# Fitting a minibinder to elongation factor 1-beta

The binder covers a stretch of β-sheet on elongation factor 1-beta from Thermococcus kodakarensis, together with loop residues near both ends of the target's chain. This surface mixes aliphatic, aromatic and charged side chains.

Target sequence: MSDYNLVGVIKVMPTDPDVNLDELEEKLKAVIPEKYGLAKVEREPIAFGLVALKFYVLGRDEEGYSFDEVADIFRQVENVESAEVETVSRI

The starting design is a helical minibinder of 91 residues: SLEDKTDKELLEIVKNIIMGVKERAGSQFDPDIQFLVDIIEDKEAFLANPRVAVSLAEAFYRKAPEFFTDEEKELIESTLAVLERNLAANQ

This is the structural model for those sequences.
């Protein structure tokens, strides 16, 4: 396994406040392609009971890695309103 | 000896060193170093995936070597070397 050198933070907005966040988090972890790493998931309260999930995904600065690819995959999951790459940091 | 330890025990050694550096010198960290140490501080995520944890620890050490004592440098380098050998053996 090659060392990771990038962290992308992907912010996921659930469709509504009633979404089961534990279940959504588990589904999203399961769809991250195996070549990426996952460092942590944070919960960020937004408003009116809506809570965002922030995924800290590890990748590489090379062909075949794209945090937008992971965000696209997240957008296809049920109960996801949006998924956007918030930041990319070199580590 | 370090080679008799599990990956989890080795990662605990690495994390304890890094948390000690943070306690001693954290007010001096620039934003890139602070970003890494905040991720590493999450105990469960750091210990859960050795490949992820080694990548983060090496990145922190590379960015912040001046904050380590000579004894800390020797131990973290030796511990990471064993972890890297263990990761290579599982491929």
């Amino acid at each position: 396994m090659s060392d990771y050198n990038l962290v992308g933070v992907i912010k996921v907005m659930p469709t509504d406040p009633d979404v089961n966040l534990d279940e959504l988090e588990e589904k999203l972890k399961a769809v991250i392609p195996e070549k990426y790493g996952l460092a942590k998931v944070e919960r960020e309260p937004i408003a009116f009971g809506l809570v965002a999930l922030k995924f800290y995904v590890l990748g590489r600065d090379e062909e075949g890695y794209s945090f937008d690819e992971v965000a696209d995959i997240f957008r296809q999951v049920e109960n996801v309103e949006s998924a956007e790459v918030e930041t990319v940091s070199r580590i | 000896s370090l080679e008799d330890k599990t990956d989890k025990e080795l990662l605990e050694i690495v994390k304890n060193i890094i948390m000690g550096v943070k306690e001693r010198a954290g007010s001096q960290f620039d934003p890139d170093i602070q970003f890494l140490v905040d991720i590493i501080e999450d105990k469960e995520a750091f210990l859960a995936n050795p490949r992820v944890a080694v990548s983060l620890a090496e990145a922190f050490y590379r960015k912040a070597p001046e904050f380590f004592t000579d004894e800390e440098k020797e131990l973290i380098e030796s511990t990471l070397a064993v972890l890297e050998r263990n990761l290579a053996a599982n491929q």

All structures and binding outcomes here are a model's predictions, computed rather than measured. Each variant is made from the working design, the best so far, and compared with it. Its mutations carry forward only if it is predicted to stabilize the complex.

## Helices 2 and 4 against the sheet

Q: In the binder's helix 2, I39 rests against target K40 and Y56. What does I39→F do?

A: It is predicted to destabilize the complex. The phenylalanine meets target A39 in place of both former partners, and binder V52 loses touch with target G37. A flat ring probably fits here less well than the branched isoleucine.

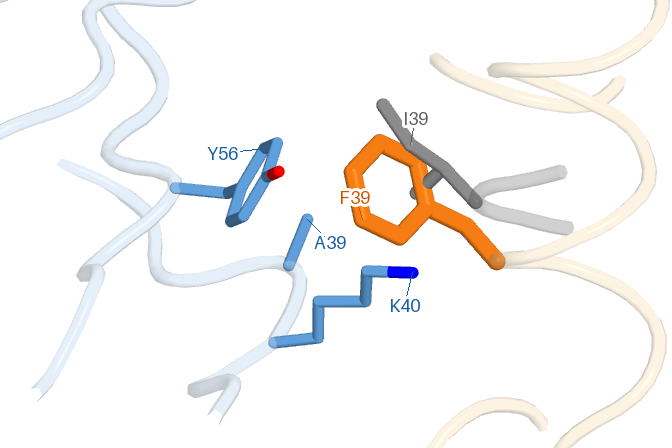
I39→F beside target A39, K40 and Y56, with the old side chain gray, the new one orange and target residues blue. Throughout, dashed lines are the polar contacts of just the one model drawn; the text goes by what most predictions agree on, which may be fewer bonds.

Q: V52, in the binder's helix 4, contacts target G37, A39 and L58. How does V52→Y fare?

A: Predicted stability is about the same, so valine stays. The tyrosine keeps target G37 and L58 and exchanges A39 for Y4 and L38. Elsewhere, binder D42 meets target K40 and binder L56 meets target A39, while binder S55 stops packing against target Y4. The gains and losses may cancel.

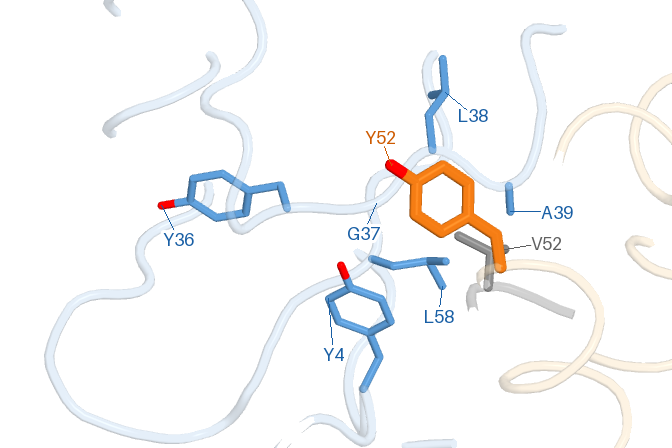
V52→Y among target Y4, G37, L38, A39 and L58.

Q: Binder A59, also in helix 4, lies against I91, the target's last residue. What follows from A59→W?

A: The mutation is predicted to destabilize the complex greatly. The binder can no longer be placed reliably, so there are no new contacts to read. Most likely, a space that suits a methyl group cannot hold an indole.

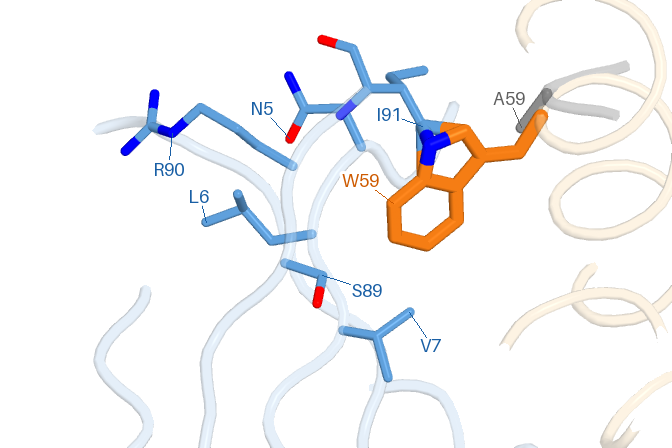
A59→W near target V7, S89, R90 and I91.

Q: Binder D38, in helix 2, only grazes target K40. What is the effect of D38→H?

A: This variant is predicted to stabilize the complex and becomes the working design. Histidine lies against target K40 and hydrogen-bonds to target E42. Binder F35 also gains target V9, and binder D42 forms a salt bridge with K40, although binder E84 now sits near the like-charged target D3. Plausibly, the acidic E42 prefers a hydrogen-bond donor to another carboxylate.

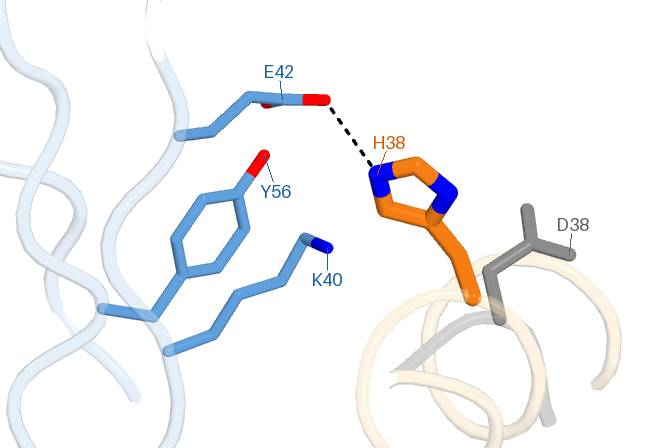
D38→H with target K40, E42 and Y56.

## The target's N-terminal loop

Q: S55, in the binder's helix 4, touches target Y4 and hydrogen-bonds to its backbone. What happens with S55→M?

A: A large destabilization is predicted, with no dependable arrangement of the two chains. Methionine is longer than serine and has no hydroxyl, which may be a poor match so close to the target's backbone.

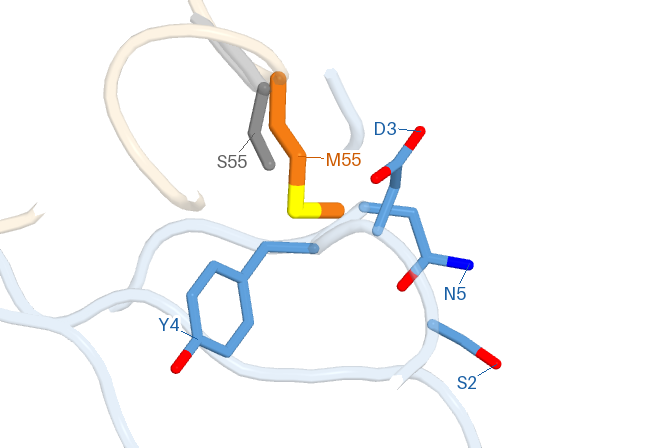
S55→M laid onto the earlier design's pose, beside target S2, D3, Y4 and N5.

Q: Binder F67, in helix 4, has no lasting target contact, and binder E84, in helix 5, lies near target D3. What do F67→Y and E84→R do together?

A: They leave predicted stability essentially unchanged, and the variant is set aside. Y67 still finds no steady partner, while R84 forms a salt bridge with D3. Binder I39 and A45 take over from H38 in packing against target K40, and binder S55 loses its hydrogen bond to target Y4. Those losses may offset the improved charge pairing.

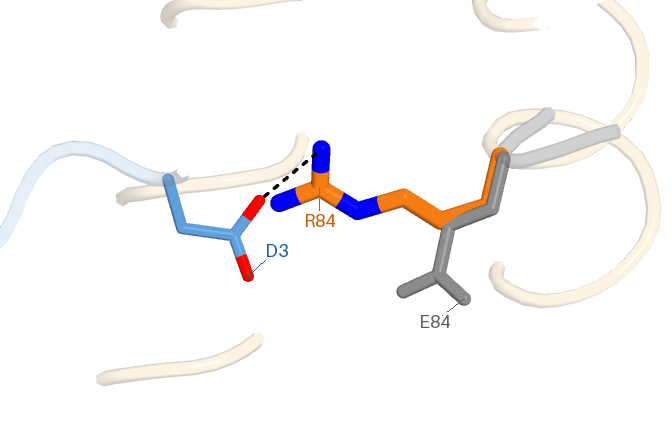
E84→R next to target D3.

Q: Binder S55 therefore still touches target Y4 and bonds to its backbone. How does S55→L turn out?

A: Leucine is predicted to destabilize the complex severely, and the binder's placement is again uncertain. Two larger nonpolar side chains now behave alike, suggesting that this site needs a small residue, a hydroxyl, or both.

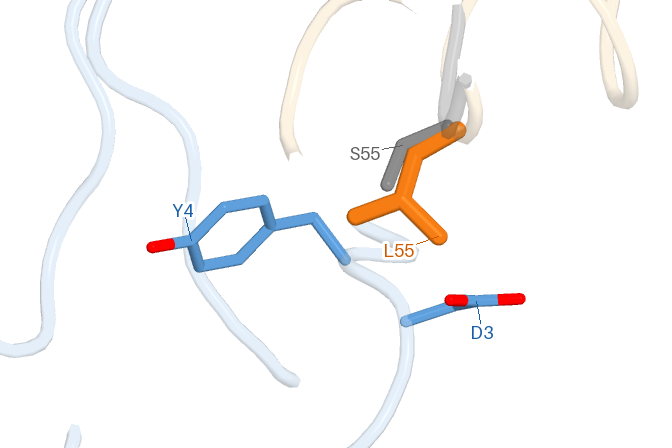
S55→L superimposed on the earlier design's pose, with target D3 and Y4.

Q: With binder S55 against target Y4 and binder E84 near target D3, what comes of combining S55→T and E84→R?

A: The pair is predicted to stabilize the complex, and both mutations join H38 in the working design. T55 touches Y4 without the backbone hydrogen bond, and R84 forms its salt bridge with D3. Binder K63 gains a hydrogen bond to the backbone of target R90, and binder I39 and A45 again replace H38 against target K40. Binder R51 and V52 release target Y4 and G37, respectively.

Threonine may be compact enough to fit, while arginine turns a repulsion into an attraction. Neither mutation is tested alone, so neither can take the credit.

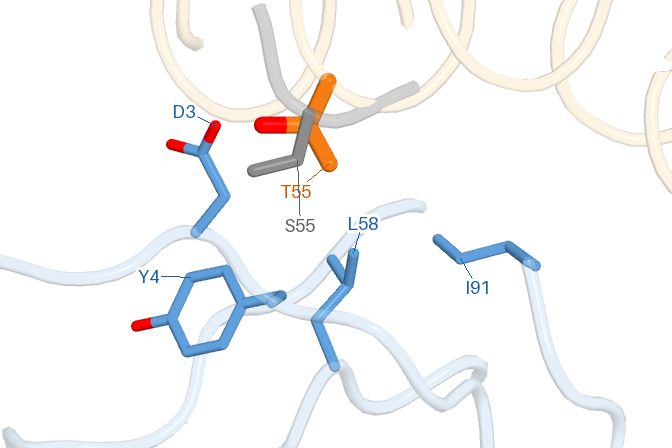
S55→T among target D3, Y4, L58 and I91.

## Along helix 2

Q: Binder L36 leans on target I91. What does L36→A do to the complex?

A: It is predicted to destabilize it greatly. Alanine makes no consistent target contact, and the salt bridge from binder D42 to target K40 disappears, though binder H38 gains a backbone hydrogen bond with that lysine. Leucine's reach is probably needed to cover the hydrophobic I91.

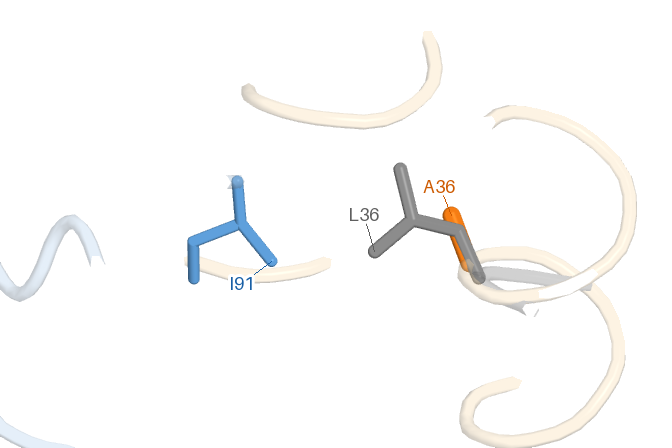
L36→A beside target I91.

Q: Binder H38 now hydrogen-bonds to target E42 and Y56 and rests against the latter. How does H38→F compare?

A: The prediction is a less stable complex. Phenylalanine contacts target K40 and Y56 but makes neither hydrogen bond, and binder K63 loses its bond to target R90. A ring alone seems insufficient, which points to histidine's polar nitrogens.

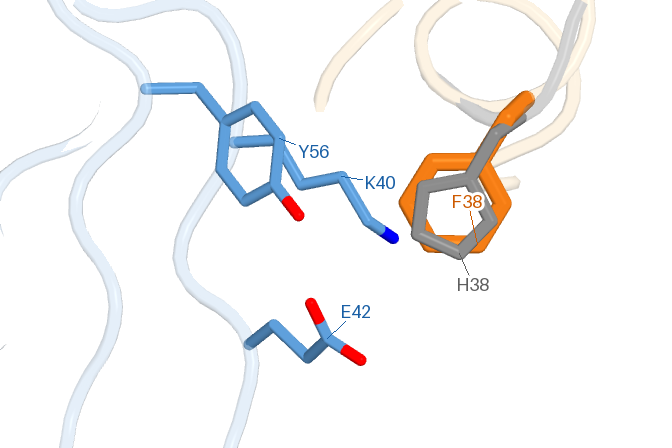
H38→F with target K40, E42 and Y56.

Q: Binder L36 covers target I91, and binder H38 bonds to target E42 and Y56. What if L36→V accompanies H38→F?

A: Together they are predicted to destabilize the complex. Valine only brushes I91, F38 again meets target K40 and Y56, and binder I39 picks up target V7. Since H38→F is unfavorable alone, valine's share is unclear, but it does not rescue the variant.

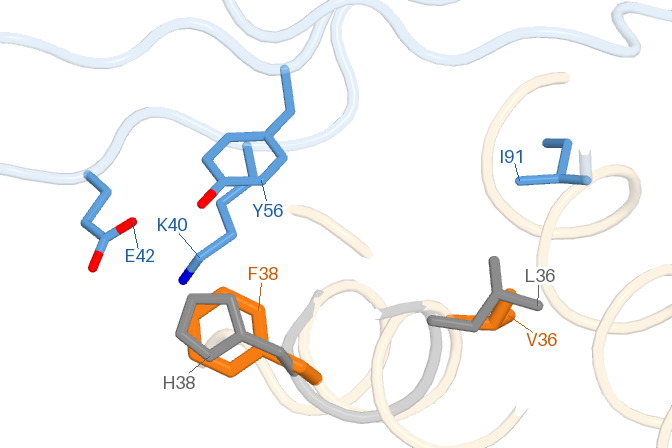
H38→F and L36→V with target K40, E42, Y56 and I91.

## Around target K40 and the chain ends

Q: Binder A45, in helix 3, touches target K40, and binder E58, in helix 4, sits near the like-charged target D3. What results from A45→S with E58→D?

A: The complex is predicted to be about as stable as before, so neither is kept. Serine holds the K40 contact, while D58 has no regular partner. Binder R62 loses its hydrogen bond to target I91, and binder R84 its salt bridge with D3, perhaps cancelling any relief from repulsion.

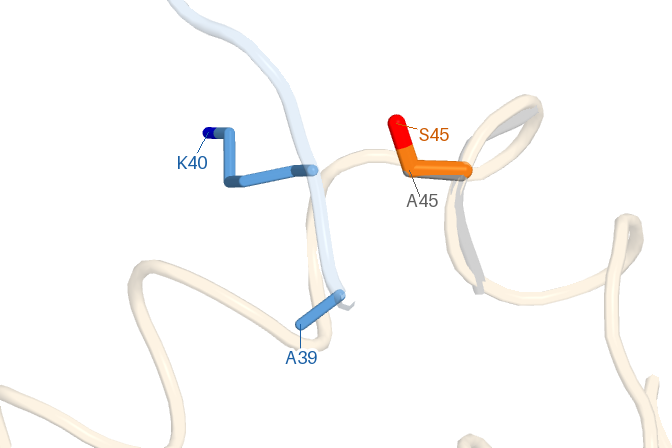
A45→S near target A39 and K40.

Q: Binder D32, in helix 2, skims target S89, while binder A45 lies against target K40. How do D32→W and A45→G fare?

A: Strong destabilization of the complex is predicted. Tryptophan spreads over target S89, R90 and I91, and glycine scarcely reaches target A39. Binder F35, L36 and H38 lose their packing against target S89, I91 and Y56, respectively, while binder H38, I39 and R51 gain target K40, A39 and M1. The indole may displace helix 2, or glycine may loosen helix 3; this variant cannot separate the two.

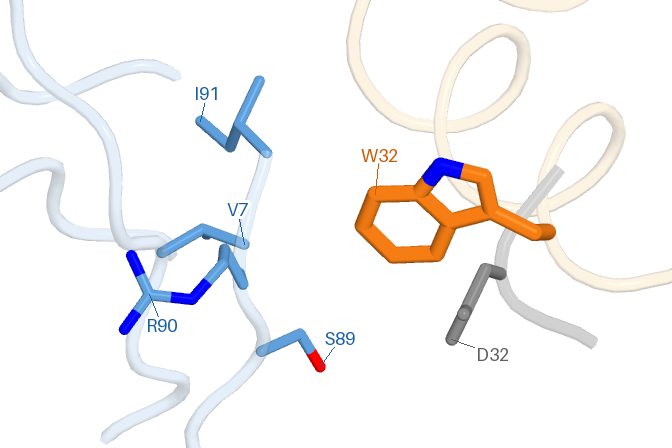
D32→W alongside target V7, S89, R90 and I91.

Q: In helix 4, binder L56 lightly touches target A39, L58 and I91, and binder R62 hydrogen-bonds to the I91 backbone. What do L56→I and R62→V bring?

A: They are predicted to destabilize the complex. Isoleucine makes similarly faint contacts, now with target V7, L58 and I91, and valine has no steady hold on the target. The lost hydrogen bond is a plausible cause, though isoleucine's poorer suitability for helices could contribute.

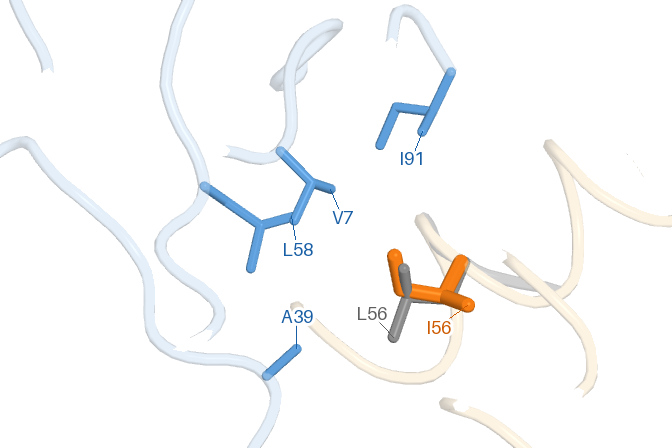
L56→I among target V7, A39, L58 and I91.

Q: D42, in a binder loop, lies against target K40 and forms a salt bridge with it. What is the effect of D42→A?

A: The complex is predicted to become far less stable. Alanine still touches K40 but cannot pair with its charge. Binder H38 gains a hydrogen bond to the lysine, and binder K63 loses its bond to target R90. The negative charge appears to matter more than contact alone.

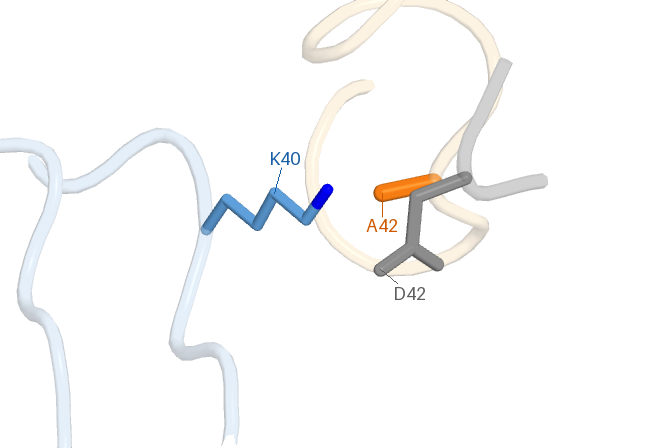
D42→A next to target K40.

Q: Binder V52 sits against target A39 and L58, and binder R62 bonds to the backbone of target I91. What happens with V52→A and R62→I?

A: This combination is predicted to destabilize the complex. Alanine retains only A39, isoleucine makes no persistent contact, and binder K63 again loses its bond to target R90. Thinner packing, missing hydrogen bonds, or both could be responsible.

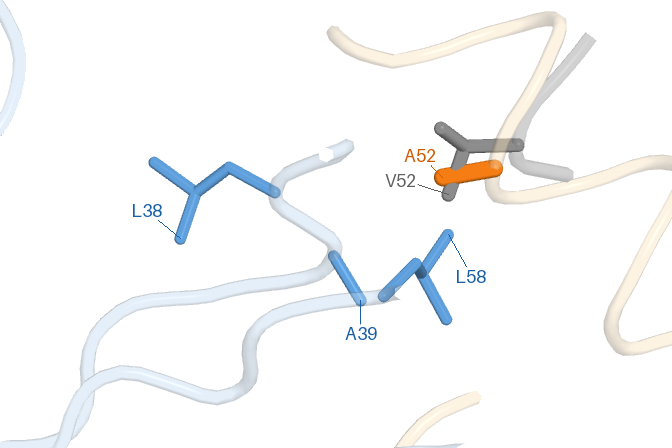
V52→A with target L38, A39 and L58.

## The whole interface

The best design carries D38→H, S55→T and E84→R, which together are predicted to stabilize the complex greatly relative to the start.

Its sequence is: SLEDKTDKELLEIVKNIIMGVKERAGSQFDPDIQFLVHIIEDKEAFLANPRVAVTLAEAFYRKAPEFFTDEEKELIESTLAVLRRNLAANQ

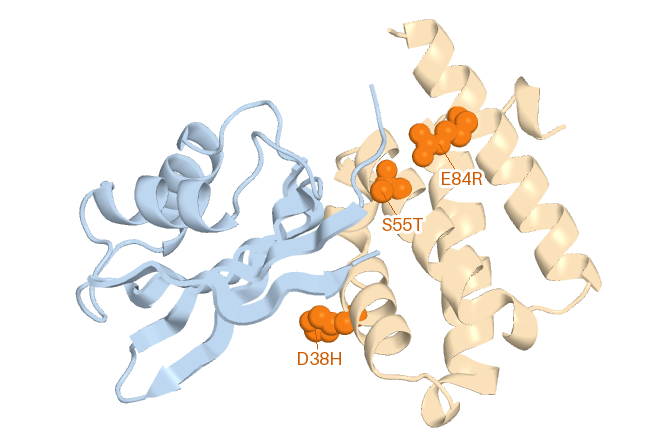
The final complex, with the target pale blue, the binder pale orange and the side chains that differ from the start as orange spheres.

The predictions favor a hydrophobic center with closely fitted side chains. Binder F35, never varied here, covers target V7, V9, Y56 and S89. Aliphatic residues accompany it: binder L36 on target I91, binder I39 on target K40 and Y56, and binder V52 on target A39 and L58, with tyrosine also tolerated at 52.

Around that center, they favor polar partners: an acid at binder position 42 for target K40, and a hydrogen-bonding histidine at 38 for target E42 and Y56. Long basic residues at binder positions 62 and 63 reach the target's C-terminal backbone, and arginine at 84 pairs with target D3, though none of these three is tested alone.

Where helix 4 approaches the target's chain ends, the predictions favor small residues: threonine or serine at binder position 55 and alanine at 59. They argue against bulk at either site, phenylalanine at 38 or 39, trimming 36 to alanine, and removing the charge at 42.